The target is [ribosomal protein bS18]-alanine N-acetyltransferase from Ruminococcus: MRQRADILIAGQEDIPEIVKIEEKYIPDGWSEKGFSDWLKNKNTVIFKAVEDGEIIGFVNGSWVLDEAELLNIAVVEKSRRKGVAAMLLEALEKFLREENAGKIFLEVREQNHVAISFYEKNGFEKNGLRKNYYSNPRDNGVLMMKKIKTGE

The starting binder is a nanobody, numbered sequentially along its chain: QVKLEESGGGLVQAGGSLRLSCAASERDSNIIAMAWFRQAPGAEREFVAVILWRSGSTYYADSVKGRFTISRDNAKVTVYLQMNNLKREDTAVYFCAVLAIPRGGGGSPLLDYWGQGTQVTVSS

The predicted pose of the binder on its target:
Amino acid sequence: MRQRADILIAGQEDIPEIVKIEEKYIPDGWSEKGFSDWLKNKNTVIFKAVEDGEIIGFVNGSWVLDEAELLNIAVVEKSRRKGVAAMLLEALEKFLREENAGKIFLEVREQNHVAISFYEKNGFEKNGLRKNYYSNPRDNGVLMMKKIKTGE
Amino acid sequence: QVKLEESGGGLVQAGGSLRLSCAASERDSNIIAMAWFRQAPGAEREFVAVILWRSGSTYYADSVKGRFTISRDNAKVTVYLQMNNLKREDTAVYFCAVLAIPRGGGGSPLLDYWGQGTQVTVSS
């Protein structure tokens, strides 16, 4: 039996490790203080993927009433192609359905074809374009959306 | 980073109507929702209405449902509150609020920004 990563809710104690992952893999990511302050808000969640006692990936999201945002998702390079990103997304989606969110939104660099393909494979559809939304380098932002149903 | 400019308040007779406006100025903000709250003298600030910015979905406090309508103009980044059949208990300072999630860059996400408020007074 192949051992899989455990997907768990993250807390304040996990933030330093999550920030290290974000800084390496997510341009223009949040600071440690930013993550810490964000977790104090009621409508927020972080899931961590843990393998052999190490955090190897995370996803964070928020919601207002019945709409949610997927904010960041990352998996360390050595752990890619093991389906960890899909497991993180599935956990977030299940949690958001339990919180009665009906839609998940995200924004992604237009040039990030790998991420867009991953989201499309997982049921997200393109839902808009923001010209020059990202910088360093300059890039458009693609808005994507997935409908989710309570109890599914 | 989000700057809010409210307008449209004033004095009105009971049964009358007013329309409030609130324009948000920061073009780089990731606005998620815009809302109206109100605060009567000596009371805590209370929720009135919200519009979710991506979908346009709206929600109302029970006390205003059927009488107030929140709407938006996406291009102007502006929210409106149409207030009909006004009652004396609607007298309050009305505050515009924005929930925004800033893009990265080492800052913290800001969950809300508040306007200065606009007075609505409903007379007999």
């Amino acid at each position: 039996m192949r051992q899989r990563a455990d997907i768990l809710i993250a807390g304040q104690e996990d933030i330093p490790e999550i920030v290290k992952i974000e800084e390496k893999y997510i341009p223009d990511g949040w600071s440690e203080k930013g993550f810490s302050d964000w977790l104090k808000n009621k409508n927020t969640v972080i899931f961590k993927a843990v393998e052999d006692g190490e955090i190897i990936g995370f996803v964070n999201g928020s919601w207002v009433l019945d709409e949610a945002e997927l904010l960041n998702i990352a998996v360390v390079e050595k752990s890619r192609r093991k389906g960890v990103a899909a497991m993180l997304l599935e956990a977030l989606e299940k949690f958001l359905r339990e919180e009665n969110a009906g839609k998940i939104f995200l924004e992604v660099r237009e040039q990030n074809h790998v991420a867009i393909s991953f989201y499309e494979k997982n049921g997200f559809e393109k839902n808009g374009l923001r010209k020059n939304y990202y910088s360093n380098p300059r890039d458009n932002g693609v808005l994507m959306m997935k409908k989710i149903k309570t109890g599914e | 980073q989000v700057k809010l400019e409210e307008s449209g308040g004033g004095l009105v007779q009971a049964g009358g109507s007013l329309r409030l406006s609130c324009a948000a100025s920061e073009r780089d903000s990731n606005i998620i929702a815009m809302a109206w709250f109100r605060q009567a003298p000596g009371a805590e600030r209370e929720f009135v209405a919200v519009i979710l910015w991506r979908s346009g979905s709206t929600y109302y406090a029970d006390s205003v449902k059927g009488r107030f309508t929140i709407s938006r103009d996406n291009a102007k980044v502006t929210v409106y509150l149409q207030m009909n059949n006004l009652k004396r208990e609607d007298t309050a300072v009305y505050f515009c609020a924005v929930l925004a999630i800033p893009r990265g860059g080492g800052g913290s996400p800001l969950l809300d920004y508040w306007g200065q408020g606009t007075q609505v007074t409903v007379s007999s």

Every structure and binding outcome here is a computed prediction rather than a measurement.

What would you expect from Asn30Phe? In the binder's CDR1, Asn30 hydrogen-bonds to the target's Arg130 and Tyr133.

Result: Expect weaker binding. The phenylalanine only grazes those residues and the target's Glu69 and Glu107. Its ring cannot replace the amide's hydrogen bonds, a likely cost in such polar surroundings. The starting design remains the parent, the best design so far.

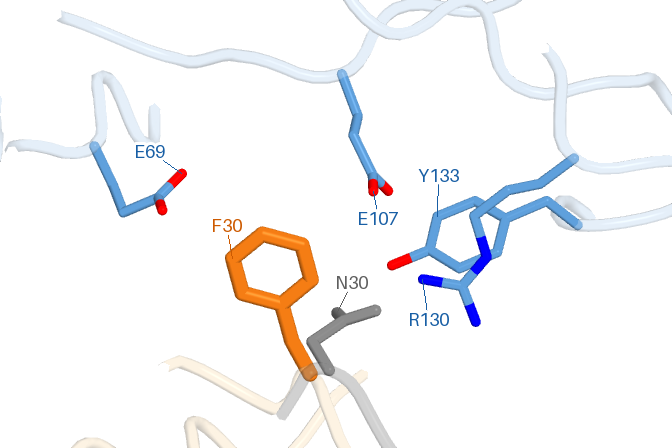
Asn30Phe near target Glu69, Glu107, Arg130 and Tyr133, with the old side chain gray, the new one orange and target residues blue. Throughout, dashed lines are the polar contacts of just the one model drawn; the text goes by what most predictions agree on, which may be fewer bonds.

Would the Leu52Ile + Ile101Phe mutant lose grip? Leu52 in CDR2 rests against target Val64, Leu65 and Glu67, while Ile101 in CDR3 meets target Leu71.

Result: Yes, its predicted grip loosens sharply, and the parent stays. No reliable binding arrangement emerges. Both changes keep hydrophobic character but alter shape, so poor fit is plausible, though neither can be blamed alone.

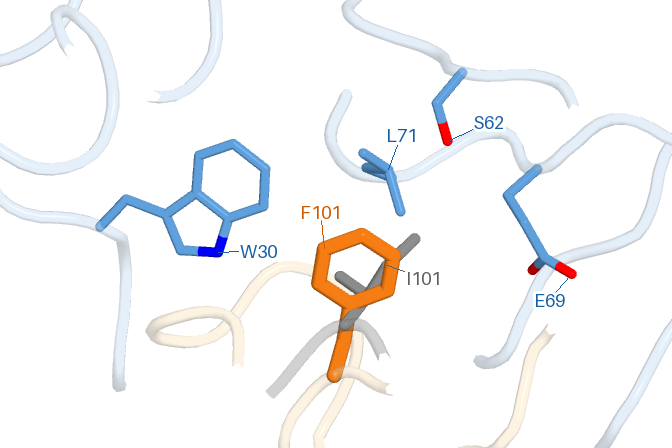
Ile101Phe, with the mutant laid onto the parent's pose, near target Trp30, Ser62, Glu69 and Leu71.

Is Arg103Glu a neutral change? Arg103 in CDR3 lies against target Tyr133 and hydrogen-bonds to its backbone.

Result: No, it is predicted to be detrimental and is dropped. The mutant cannot be placed with confidence. Glutamate is shorter than arginine and reverses its charge, which may sit badly on this acid-rich site.

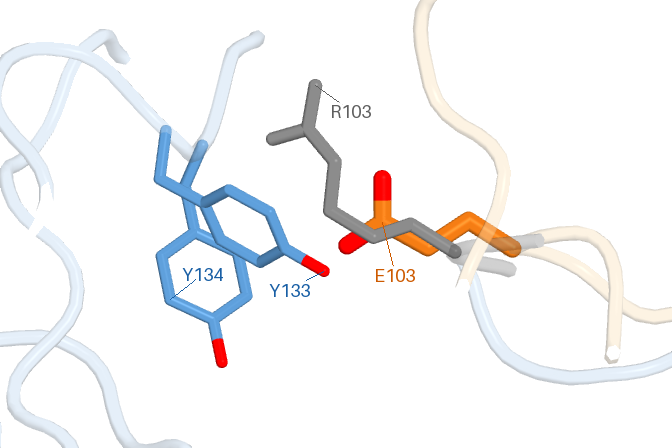
Arg103Glu beside target Tyr133 and Tyr134.

Could Ile32Lys weaken the interaction? Ile32 in CDR1 sits against target Glu69.

Result: Yes, the prediction is weaker, so isoleucine stays. Lysine beside glutamate suggests a salt bridge, but the modelled complex is too uncertain to show one. Perhaps this spot suits compact packing better than a long, charged chain.

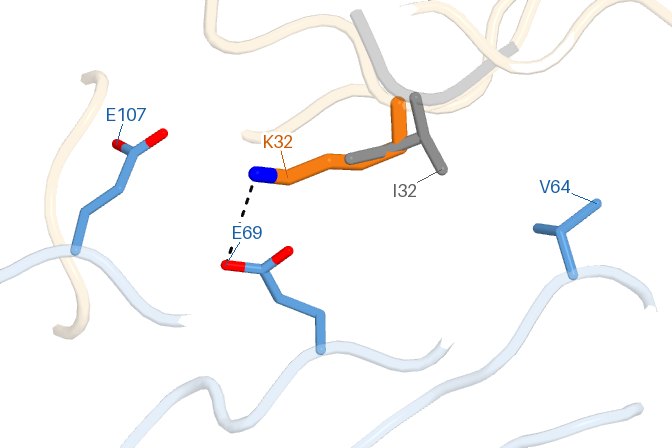
Ile32Lys near target Val64, Glu69 and Glu107.

In which direction does Arg54Pro + Ile101Val push binding? Arg54 in CDR2 forms salt bridges with target Glu69 and Glu107 and presses against Glu69, Phe105 and Leu143. The binder's Ile101 touches target Leu71.

Result: Steeply downward in the prediction, with no dependable pose, and the pair is discarded. Proline cannot make those salt bridges and may distort the loop, while valine offers less packing surface. Either could contribute.

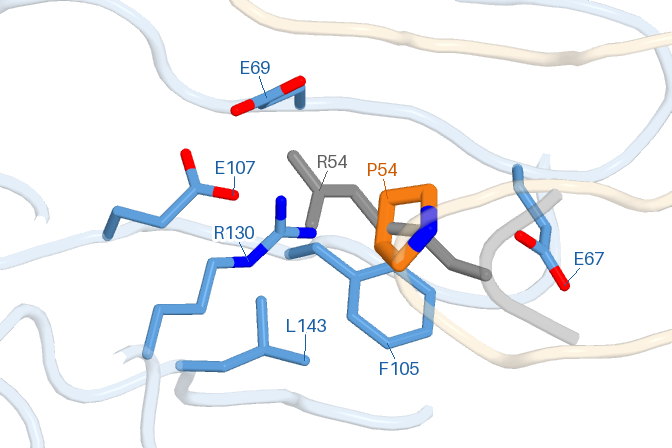
Arg54Pro among target Glu69, Phe105, Glu107 and Leu143.

What would you expect from Val50Ile + Gly104Arg? Val50 in CDR2 only brushes target Leu65, and Gly104 in CDR3 skims target Asp28, Gly29 and Trp30.

Result: Expect stronger binding, and this mutant becomes the parent. Ile50 now packs against target Leu65, while Arg104 hydrogen-bonds to the backbone of target Leu71 and leans on Tyr134. Both larger side chains seem to fill unused space, though their shares of the gain are unknown.

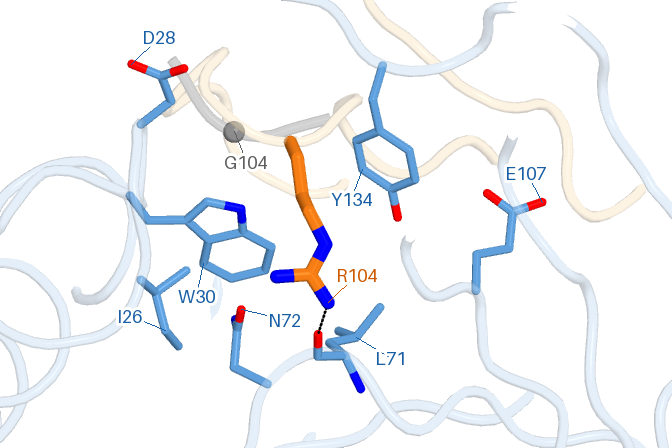
Gly104Arg near target Asp28, Trp30, Leu71 and Tyr134.

If the Pro109Ser mutant were made, would it lose grip? Pro109 in CDR3 rests on Asp37 and Trp38 in a target helix.

Result: No, its predicted grip stays about the same, and the parent is kept. Serine makes only glancing contact with target Gly34 and Trp38. The contacts do not explain why the lost packing costs so little.

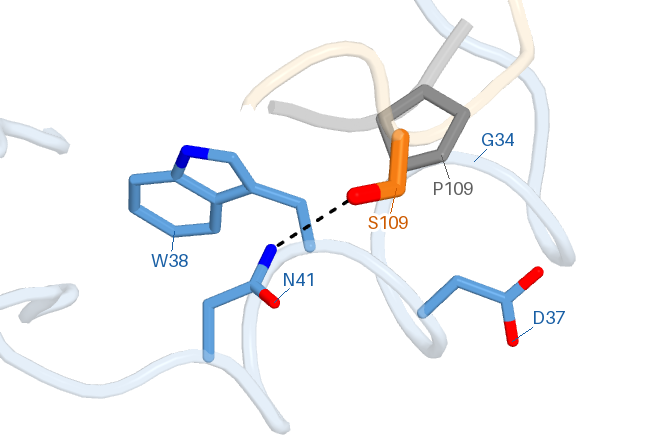
Pro109Ser beside target Gly34, Asp37, Trp38 and Asn41.

Is Asn30Tyr neutral as far as binding goes? The binder's Asn30 still hydrogen-bonds to target Arg130 and Tyr133.

Result: No, it is computed to be detrimental, so asparagine stays. Tyrosine lies against target Tyr133 but makes neither hydrogen bond. Together with the phenylalanine mutant, this suggests that a small polar group serves better here than a ring.

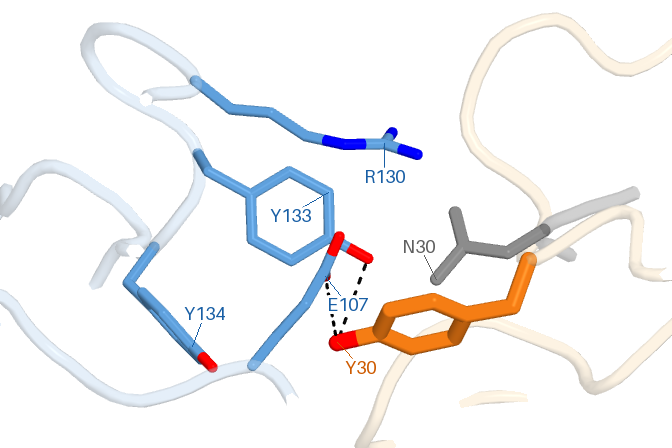
Asn30Tyr near target Glu107, Arg130, Tyr133 and Tyr134.

Could Gly105Leu + Leu110Phe weaken the interaction? In CDR3, Gly105 shares a backbone hydrogen bond with target Asp28, while Leu110 touches target Trp38 and bonds through its backbone to Asn41.

Result: Unlikely; predicted binding stays similar, and neither change is adopted. Leu105 settles against target Gly29 and Trp30, while Phe110 finds no lasting contact. A gain and a loss may be cancelling.

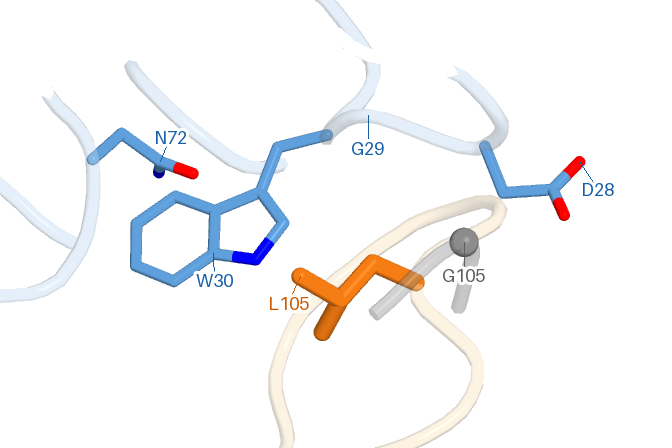
Gly105Leu near target Asp28, Gly29, Trp30 and Asn72.

Which way does Arg54Lys push binding? The binder's Arg54 pairs with target Glu69 and Glu107 and lies along Phe105 and Leu143, close to the target's similarly charged Arg130.

Result: Nowhere much; predicted binding stays put, as does the parent. Lysine keeps the salt bridges and packing, although binder Leu52 loses contact with target Val64. A long chain with a positive tip appears to be what matters.

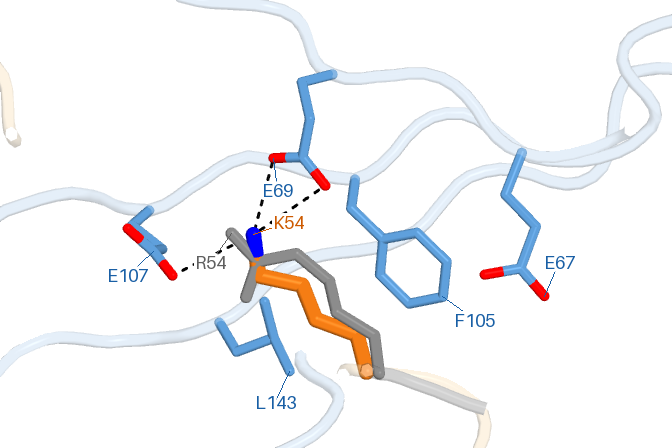
Arg54Lys among target Glu69, Phe105, Glu107 and Leu143.

What would you expect if Leu52Phe + Ser55Pro were applied to CDR2? Leu52 contacts target Val64, Leu65 and Glu67, and Ser55 hydrogen-bonds to that same glutamate.

Result: Expect much weaker binding, so the parent stands. The mutant has no trustworthy pose. Phenylalanine may crowd the target, and proline removes the hydroxyl while restricting the backbone, but their effects cannot be separated.

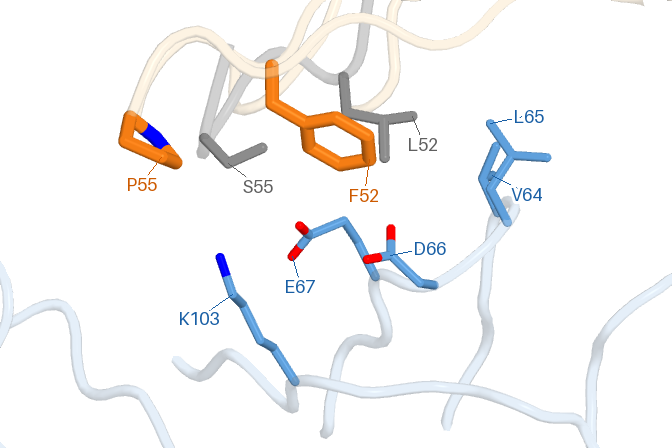
Leu52Phe + Ser55Pro beside target Val64, Leu65, Asp66 and Glu67.

Would the Arg104Pro mutant lose grip? The binder's Arg104 hydrogen-bonds to the backbone of target Leu71 and touches Tyr134.

Result: No, its modelled grip is about the same, and arginine is retained. Proline nestles against target Tyr133 and Tyr134, binder Pro109 reaches target Gly34, and binder Arg54 is no longer close to target Arg130. Arg104's charge and hydrogen bond therefore look dispensable, perhaps because these shifts compensate.

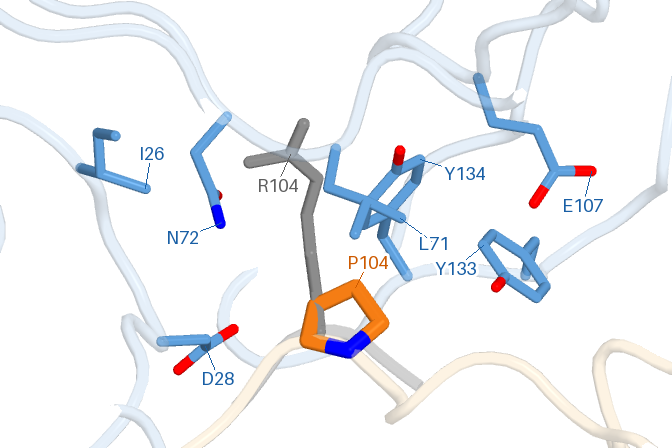
Arg104Pro near target Leu71, Tyr133 and Tyr134.

Is Arg54Val a neutral change? It replaces the CDR2 arginine that bridges target Glu69 and Glu107 and covers Phe105 and Leu143.

Result: No, it is predicted to be severely detrimental and is rejected. No convincing complex is found. Since lysine is tolerated here, the likely problem is that valine has neither the charge nor the reach to serve the glutamates.

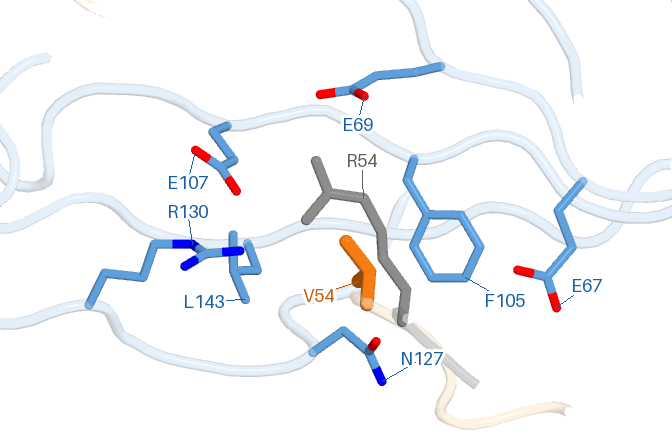
Arg54Val among target Glu69, Phe105, Glu107 and Leu143.

Could Gly105Lys + Gly107Ala weaken the interaction? In CDR3, Gly105 bonds backbone to backbone with target Asp28, and Gly107 lightly brushes target Trp30, Ser31 and Gly34.

Result: Unlikely; binding is expected to stay similar, and the parent carries on. Lys105 lies against target Gly29 and Trp30, as leucine did, while Ala107 makes no consistent contact. Position 105 seems to have room for quite different side chains.

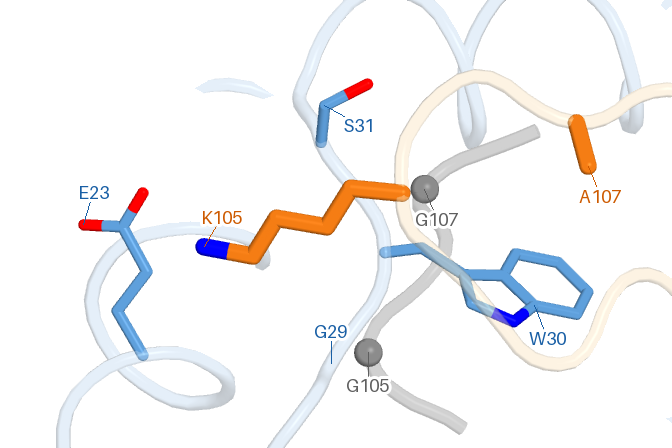
Gly105Lys + Gly107Ala, with the parent laid onto the mutant's pose, near target Glu23, Gly29, Trp30 and Ser31.

In which direction does Ser55Asn push binding? The binder's Ser55 hydrogen-bonds to Glu67 on a target strand.

Result: Downward, by prediction, so serine stays. Asparagine keeps the bond, but other contacts shift. Binder Arg54 trades its salt bridge with target Glu107 for one with Glu67 and leaves the vicinity of Arg130. That trade may outweigh new packing by binder Ile101 and Pro109 on target Glu69 and Gly34, respectively.

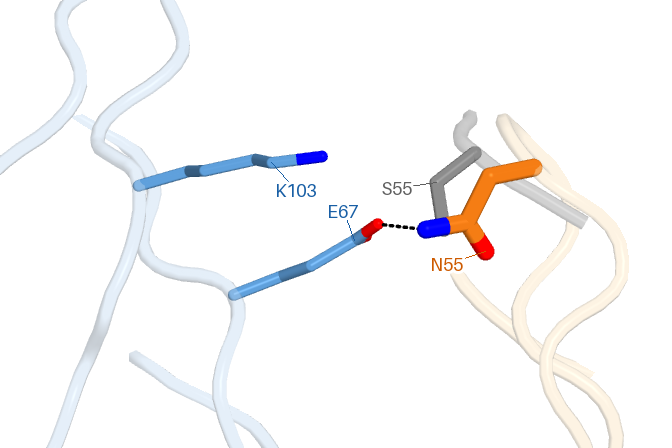
Ser55Asn beside target Glu67 and Lys103.

What would you expect from Ser55Tyr? The CDR2 hydroxyl that bonds to target Glu67 is replaced by one at the end of a ring.

Result: Expect weaker binding, leaving the parent unchanged. Tyrosine rests on target Lys103 and Phe105 and hydrogen-bonds to Asn127, but gives up Glu67. Considering asparagine too, this position seems to favor a small side chain that can bond to that glutamate.

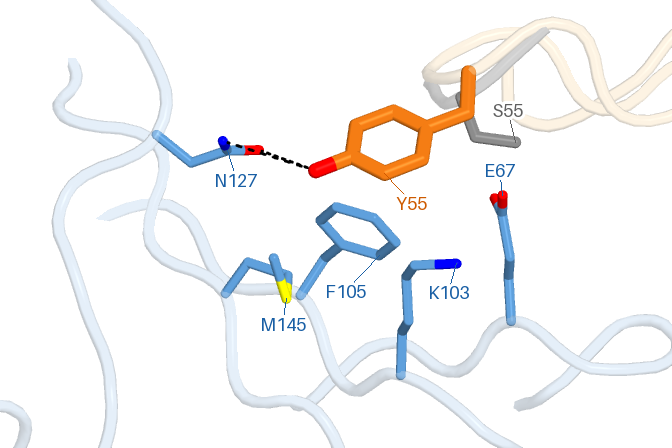
Ser55Tyr near target Glu67, Lys103, Phe105 and Asn127.

If the Leu99Arg mutant were made, would it lose grip? Leu99 in CDR3 makes a hydrophobic contact with target Val64.

Result: No, its predicted grip tightens greatly, and it becomes the parent. Arginine still touches Val64 and adds hydrogen bonds to the target backbone at Lys42 and Trp63. Binder Ile101 gains packing on target Glu69, while binder Pro109 meets target Gly34 and bonds through its backbone to Asn41. Arginine's stem probably does leucine's job while its tip reaches polar partners.

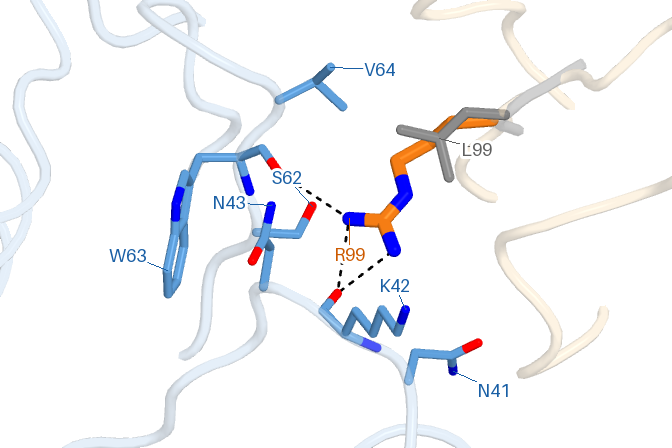
Leu99Arg near target Asn41, Lys42, Trp63 and Val64.

Is Gly105Pro neutral for binding? In the current parent's CDR3, Gly105 only skims target Asp28, Gly29 and Asn72.

Result: No, it is predicted to be beneficial and is kept. Proline packs against target Ile26 and makes a backbone hydrogen bond to Trp30, although binder Arg99 loses its bond to target Trp63 and binder Pro102 its packing on target Trp30. The ring may help by adding contact while stiffening a glycine-rich loop.

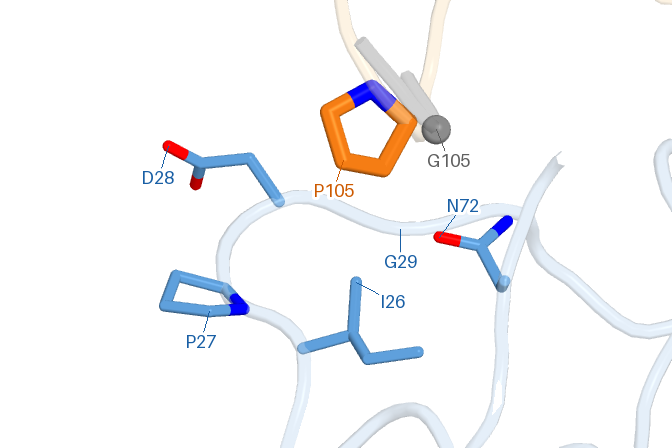
Gly105Pro beside target Ile26, Pro27, Asp28, Gly29 and Asn72.

The best design overall carries Val50Ile + Leu99Arg + Gly104Arg + Gly105Pro, with a confidently modelled interface and far stronger predicted binding than the start: QVKLEESGGGLVQAGGSLRLSCAASERDSNIIAMAWFRQAPGAEREFVAIILWRSGSTYYADSVKGRFTISRDNAKVTVYLQMNNLKREDTAVYFCAVRAIPRRPGGSPLLDYWGQGTQVTVSS

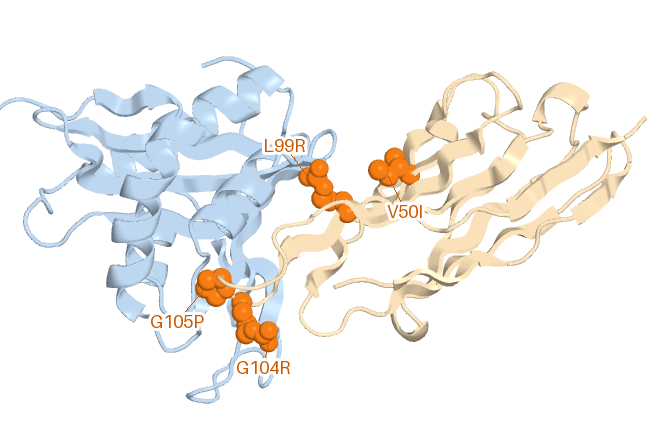
The final complex, with the target pale blue, the binder pale orange and side chains that differ from the start as orange spheres.

So what does this target want? In CDR2, the predictions favor a long, positive side chain at position 54, arginine or lysine, to meet target Glu69 and Glu107. They favor small hydrogen-bonding residues nearby, with Ser55 facing target Glu67 and CDR1's Asn30 facing target Tyr133. The binder's Ile32, Ile50, Leu52 and Ile101 supply aliphatic packing along the target stretch from Val64 to Leu71, and its Arg103 rests on target Tyr133.

The clearest predicted gains come from CDR3, where arginine at 99 combines packing with a reach to the target backbone, and proline at 105 fits against the target loop around Ile26. Ile50 and Arg104 earn credit only as a pair, and binder positions 104 and 109 tolerate proline and serine, respectively.

On the binder, the predictions argue against aromatic rings at 30, lysine at 32, a short uncharged residue at 54, larger side chains at 55 and a negative charge at 103. Reshaping 52 or 101 also deserves caution, though that evidence comes only from paired changes.